Scientist: Which surface of the target, the FAS1 domain of mouse periostin, does this nanobody cover?

The target sequence is: DSAKQVIELAGKQQTTFTDLVAQLGLASSLKPDGEYTLLAPVNNAFSDDTLSMDQRLLKLILQNHILKVKVGLSDLYNGQILETIGGKQLRVFVYRTAICIENSCMVRGSKQGRNGAIHIFREII

The starting nanobody is: EVQLLESGGGEVQPGGSLRLSCAASGFTVNDNIMSWYRQAPGKQREWVSTILKVDRTKYAESVKGRFTISRDNAKNTLYLQMSSLRAEDTAVYYCAKLEGGTASGWGSESFVDYWGQGTLVTVKP

Predicted structure:
Amino acid sequence: DSAKQVIELAGKQQTTFTDLVAQLGLASSLKPDGEYTLLAPVNNAFSDDTLSMDQRLLKLILQNHILKVKVGLSDLYNGQILETIGGKQLRVFVYRTAICIENSCMVRGSKQGRNGAIHIFREII
Amino acid sequence: EVQLLESGGGEVQPGGSLRLSCAASGFTVNDNIMSWYRQAPGKQREWVSTILKVDRTKYAESVKGRFTISRDNAKNTLYLQMSSLRAEDTAVYYCAKLEGGTASGWGSESFVDYWGQGTLVTVKP
């Protein structure tokens, strides 16, 4: 199950993002044979206000952190447009010392497997 | 129909412990923001504790370090473990389910969707 494999790349550390993906039913909506990329904000990006949001709104926000393709670090380039499962188009910005998607920049912790990747971000995108 | 049924109240000596339970029906406790409130005789009802999504917990300053909120998804039940009880903890304790859709409502009665009937805790001098 490719969706489970991608989530498991992140799940050995207790991350707020992966717990929300499970709790909101997003993992079950992904096809077993698909390729996915998770754009996972760090735990501190999830404020108390965010965790008290309406469940439907939070689900929509989280859908915009899952890509329906495998995107490794070497696949990212400046100006690239990435489409999420929620339908939002995200712009990649490559700077001298950082890779950012929209308002949020990548931090350490990227991993990839056969059918997916996870990248860790400073803020919710 | 939504119901919240508190239990576990009673008399204890100062320094003692009690665990309150709130059995829920008509909704899933783990999918919702749940709180405990209390009302001492002659006083306004006050917020005690809230459990947010992914089990992030918040406490009123007067109970921090002494009370622990938790929930059990399999039993659809919210708990409040109270220890080091003091006379000023004497109150009727209420379980509350909060209305979704507000980022700032978790500590306010105005966002409570449903209340339980209350369970009395008496700390004898």

Colleague: It covers a mostly helical patch, with the target's Leu20 and Leu51 among polar neighbours such as Gln23, Asp48, Asp49, Ser52 and Gln55. All structures and outcomes here are computed, not measured, so real binding may differ. Each trial alters the template, meaning the best design so far.

Scientist: What does R56N+A103H do, in CDR2 and CDR3?

Colleague: Predicted affinity falls sharply. In the template, binder Arg56 forms a salt bridge with target Asp48, hydrogen-bonds to the Phe46 backbone and lies against Leu51, while binder Ala103 touches target Asp49. Shorter, neutral asparagine cannot form that bridge, but the variant has no reliable placement, and either substitution could be responsible.

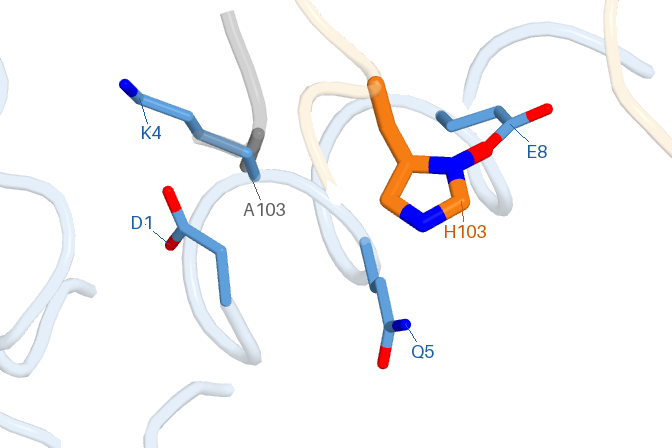
A103H with target Asp1, Lys4, Gln5 and Glu8, the old binder overlaid on the new pose, with the old side chain gray, the new orange and target residues blue. Throughout, dashed lines are the polar contacts of just the one model drawn; the text goes by what most predictions agree on, which may be fewer bonds.

Scientist: And R56L+K58V, both in CDR2?

Colleague: This is predicted to weaken binding greatly. Binder Arg56 and Lys58 both pair with target Asp48, and the hydrophobic replacements remove both charges. That plausibly explains the loss, though the pose is too uncertain to show new contacts.

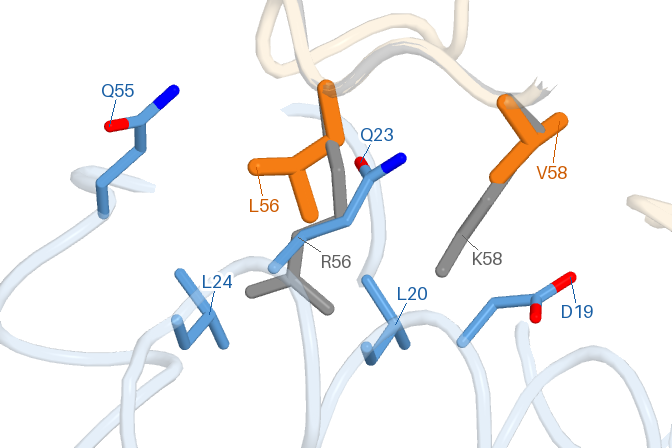
R56L+K58V, overlaid in the new pose, with target Asp19, Leu20, Gln23, Leu24 and Gln55.

Scientist: What about N32Y+K53Y, in CDR1 and CDR2?

Colleague: Predicted affinity rises, and this becomes the template. Binder Lys53 touches target Leu51 and Gln55 and bonds to the Met53 backbone. Tyrosine keeps those contacts, adds target Leu20, Ser52 and Leu58, and makes a backbone bond with Leu51. A broad ring probably suits these leucines. Binder residue 32 has no stable contact either way, though its neighbour Asp31 gains a backbone bond to target Gln55. Neither substitution is tested alone.

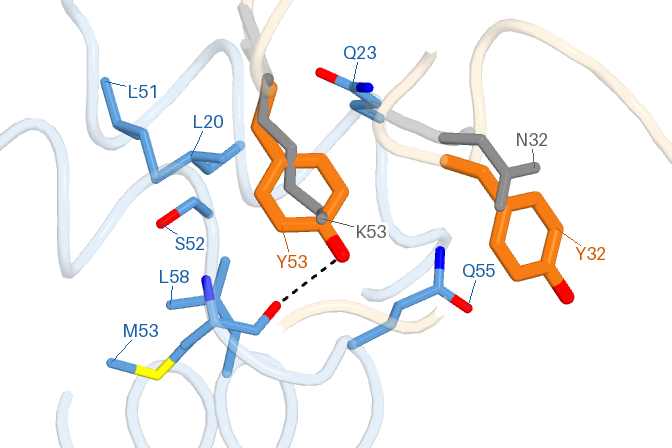
N32Y+K53Y with target Leu20, Leu51, Gln55, Leu58 and their neighbours.

Scientist: How does D31S+A103S fare?

Colleague: It slightly outperforms the template in silico and is carried forward. Binder Ser31 retains the backbone bond to target Gln55. Binder Ser103 hydrogen-bonds through its backbone to target Asp49, which alanine only rests against, perhaps explaining the small gain.

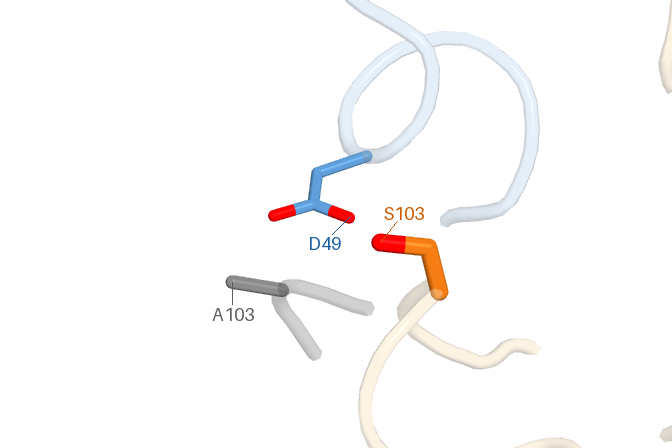
A103S, overlaid in the new pose, with target Asp49.

Scientist: What comes of G101V+F111Y, in CDR3?

Colleague: Predicted affinity is essentially unchanged, so the template stays. Binder residue 101 bonds to target Ser52 through its backbone, which glycine and valine can both do. Binder residue 111 makes no lasting contact with either ring.

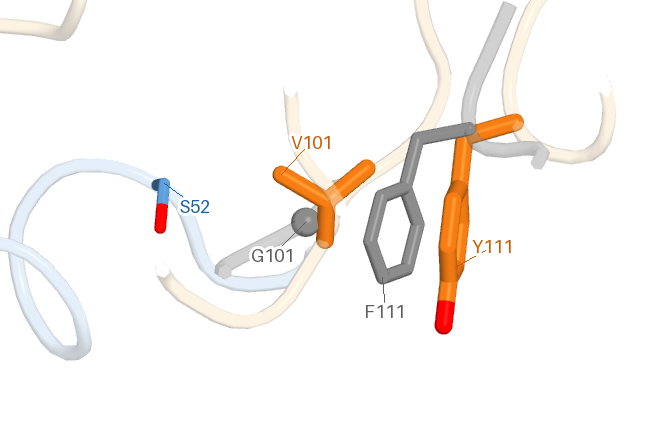
G101V+F111Y with target Ser52.

Scientist: And G101V+S108D+F111Y?

Colleague: The modelled interaction gets stronger, and all three enter the template. Comparison with the previous trial points to S108D, at least alongside the other two, yet neither serine nor aspartate there steadily touches the target. Elsewhere, binder Ser31 gains a bond to the backbone of target Gln23, and binder Tyr32 and Tyr53 settle against target Gln55. The effect may be indirect.

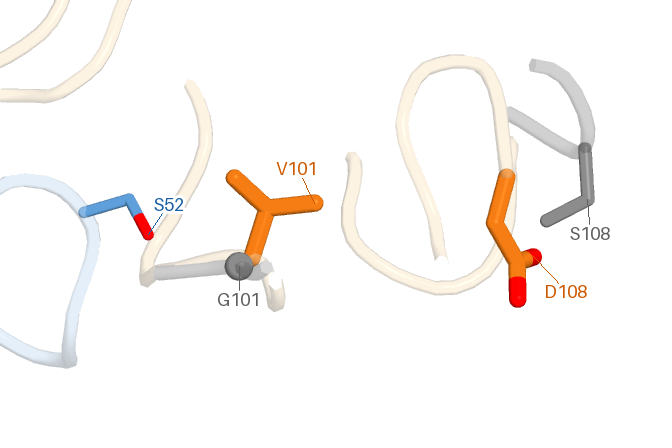
G101V+S108D with target Ser52.

Scientist: What happens with Y32N+S103P?

Colleague: Predicted affinity decreases. Binder Asn32 only grazes target Gln55, where tyrosine rests, and binder Tyr53 loses contacts with target Gln23 and Gln55. Binder Pro103 sits against target Asp48 and Asp49 but gives up serine's hydrogen bonds to Asp49, having neither a hydroxyl nor a backbone NH.

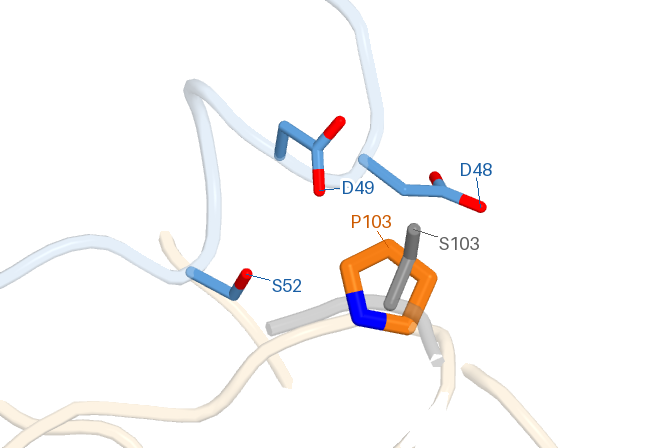
S103P with target Asp48, Asp49 and Ser52.

Scientist: How about D55N+T102K, in CDR2 and CDR3?

Colleague: The pair is predicted to strengthen binding and joins the template. The contacts do not explain why: before and after, binder residue 55 has no stable partner, and 102 just brushes target Asp49 and Ser52. Both substitutions make the binder more positive, which may suit this acidic patch.

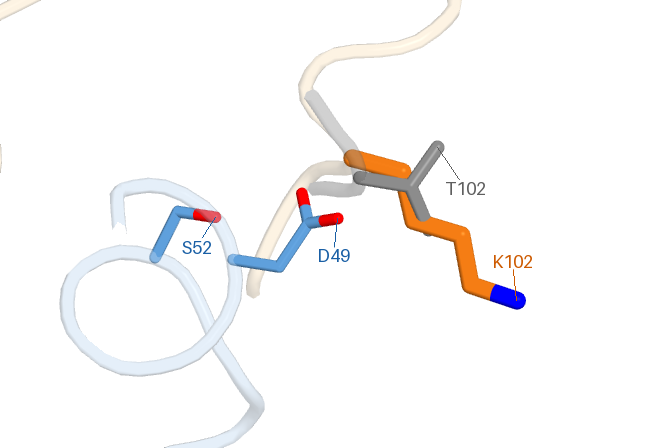
T102K with target Asp49 and Ser52.

Scientist: What does I33L+L52V+S103K do, across the three CDRs?

Colleague: It underperforms by a wide margin in silico. Binder Leu33 touches target Ser52 as isoleucine does, but the shorter binder Val52 loses that residue and keeps only target Leu51. Binder Lys103 hardly reaches target Asp49, so an opposite charge apparently fails to replace serine's hydrogen bonds. Binder Tyr53 and Val54 also lose some packing.

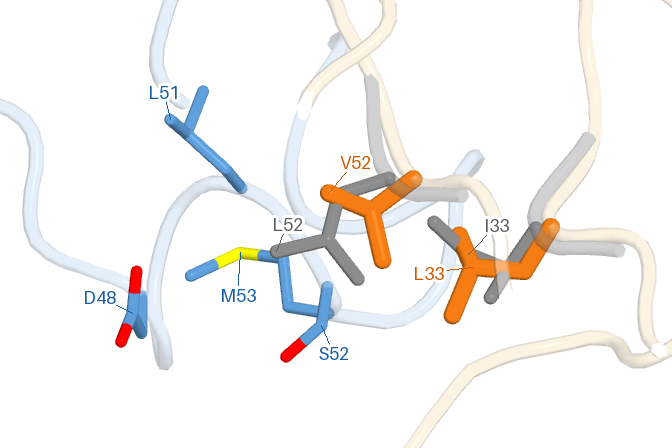
I33L+L52V with target Asp48, Leu51, Ser52 and Met53.

Scientist: And Y32N+Y53R?

Colleague: The modelled interaction gets much weaker. Binder Arg53 still reaches target Leu20, Gln55 and Leu58, but lacks tyrosine's packing against Gln23, Leu24, Leu51 and Ser52. A flexible, charged chain probably fills this site less well. In the binder's CDR1, Asn32 scarcely meets target Gln55, and Asn30 and Ser31 lose their hydrogen bonds.

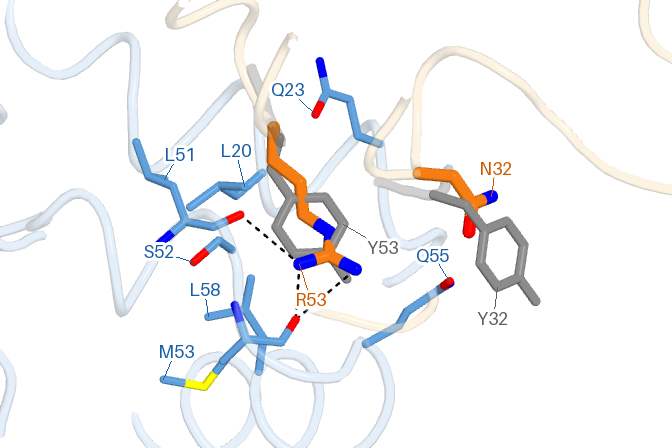
Y32N+Y53R with target Leu20, Gln23, Leu51, Gln55 and their neighbours.

Scientist: What is the result of N30S+Y32E+Y53G?

Colleague: Predicted affinity falls steeply. In the template, binder Asn30 bonds through its backbone to target Gln23, while the binder's Tyr32 and Tyr53 together cover target Gln55 and the leucines. Both rings disappear, probably at a large cost in packing, but no dependable pose emerges.

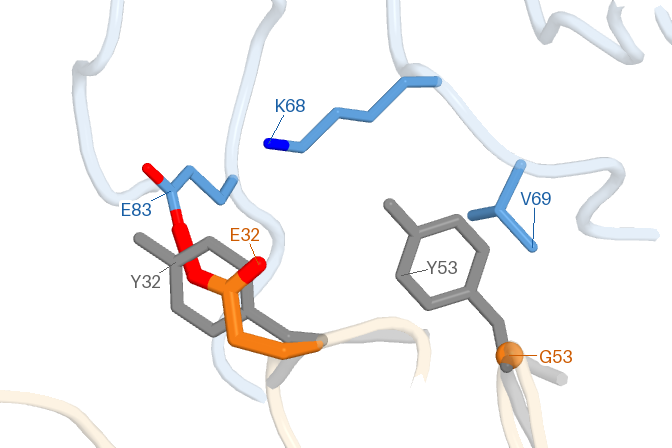
Y32E+Y53G, overlaid in the new pose, with target Lys68, Val69 and Glu83.

Scientist: How does Y32L+G100M+V101Y compare?

Colleague: It is predicted to weaken binding. Binder Met100 leans on target Met53, which glycine only skims, and binder Tyr101 keeps the backbone bonds to target Ser52. However, binder Leu32 loses target Gln55, and binder Ser31 and Tyr53 lose target Gln23. The added bulk in CDR3 may also shift the fit.

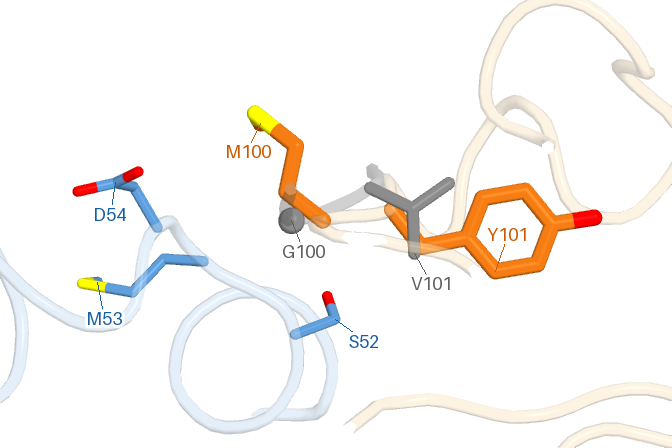
G100M+V101Y with target Ser52, Met53 and Asp54.

Scientist: What about Y32N+S103G?

Colleague: Predicted affinity decreases greatly. Binder Asn32 again makes little contact with target Gln55. Binder Gly103 trades serine's bonds to target Asp49 for a backbone bond to Ser52, while the backbone of binder Ser104 picks up target Asp49. The missing hydroxyl and a looser loop may both contribute.

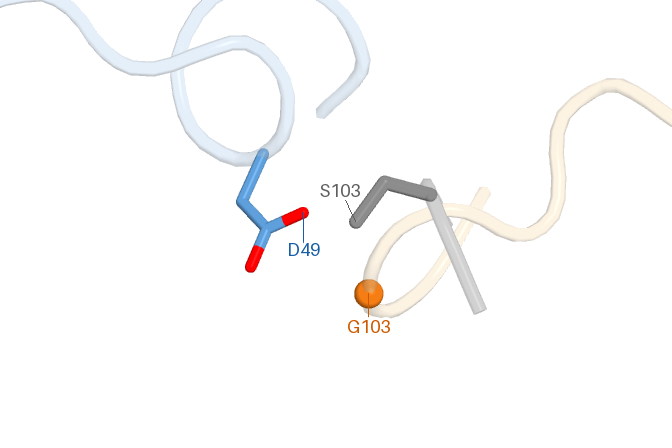
S103G, overlaid in the new pose, with target Asp49.

Scientist: And Y32N+K102D+S103P?

Colleague: This underperforms the template in silico. Binder Asp102 puts a negative charge near target Asp49, which is likely unfavorable. Binder Pro103 exchanges hydrogen bonds for packing, and Asn32 only brushes target Gln55. Those two substitutions also lower predicted affinity without Asp102, so its share is unclear.

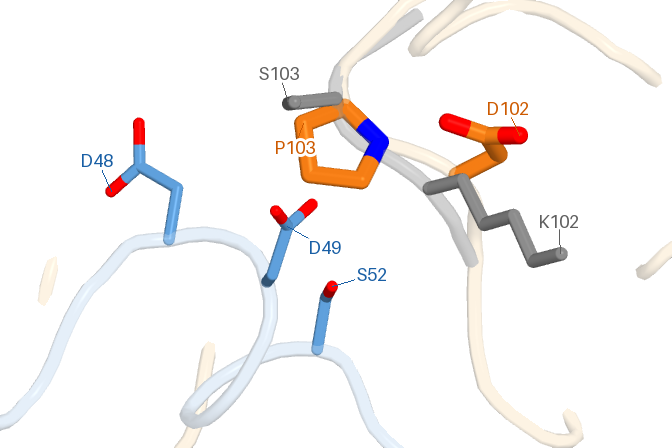
K102D+S103P with target Asp48, Asp49 and Ser52.

Scientist: What does Y32H+K102S do?

Colleague: Predicted affinity holds about level, and the template stays. Binder His32 touches target Gln55 only lightly, Ser102 loses lysine's marginal contacts, and binder Ser31 and Tyr53 let go of target Gln23. These contacts therefore seem dispensable, and their loss cannot fully explain the earlier declines.

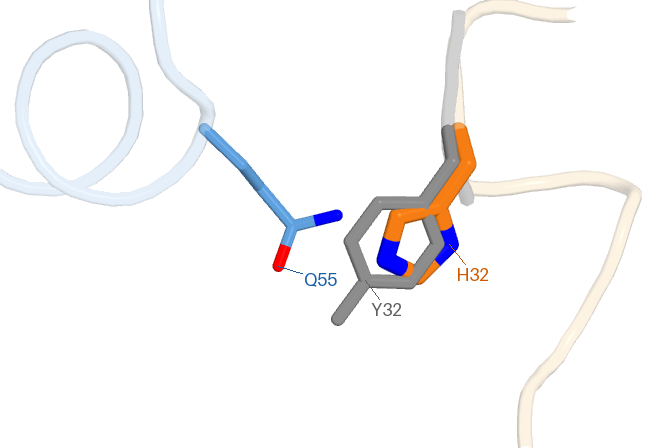
Y32H with target Gln55.

Scientist: Which design comes out best overall?

Colleague: The one carrying D31S+N32Y+K53Y+D55N+G101V+T102K+A103S+S108D+F111Y. Its predicted affinity is far above that of the start, and its interface is modelled with confidence.

Its sequence is: EVQLLESGGGEVQPGGSLRLSCAASGFTVNSYIMSWYRQAPGKQREWVSTILYVNRTKYAESVKGRFTISRDNAKNTLYLQMSSLRAEDTAVYYCAKLEGVKSSGWGDESYVDYWGQGTLVTVKP

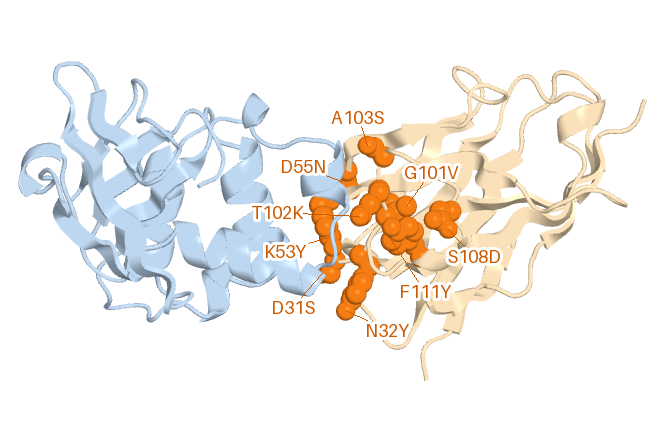
The whole complex, with the target pale blue, the binder pale orange and side chains that differ from the start as orange spheres.

Scientist: So what does this target want from a binder?

Colleague: The predictions favor tyrosine at binder position 53, flanked by hydrophobic Leu52 and Val54, covering target Leu20, Leu24, Leu51 and Leu58. They favor positive side chains at binder positions 56 and 58 for target Asp48, and a small hydrogen-bond donor, serine, at binder position 103 for target Asp49. Binder position 101 holds target Ser52 through its backbone, and binder position 32 seems to suit a ring, either tyrosine or histidine.

They disfavor stripping the charges that face target Asp48 and, on the binder, arginine or glycine at 53 and proline, glycine or lysine at 103. Since every trial combines substitutions, these preferences remain inferences.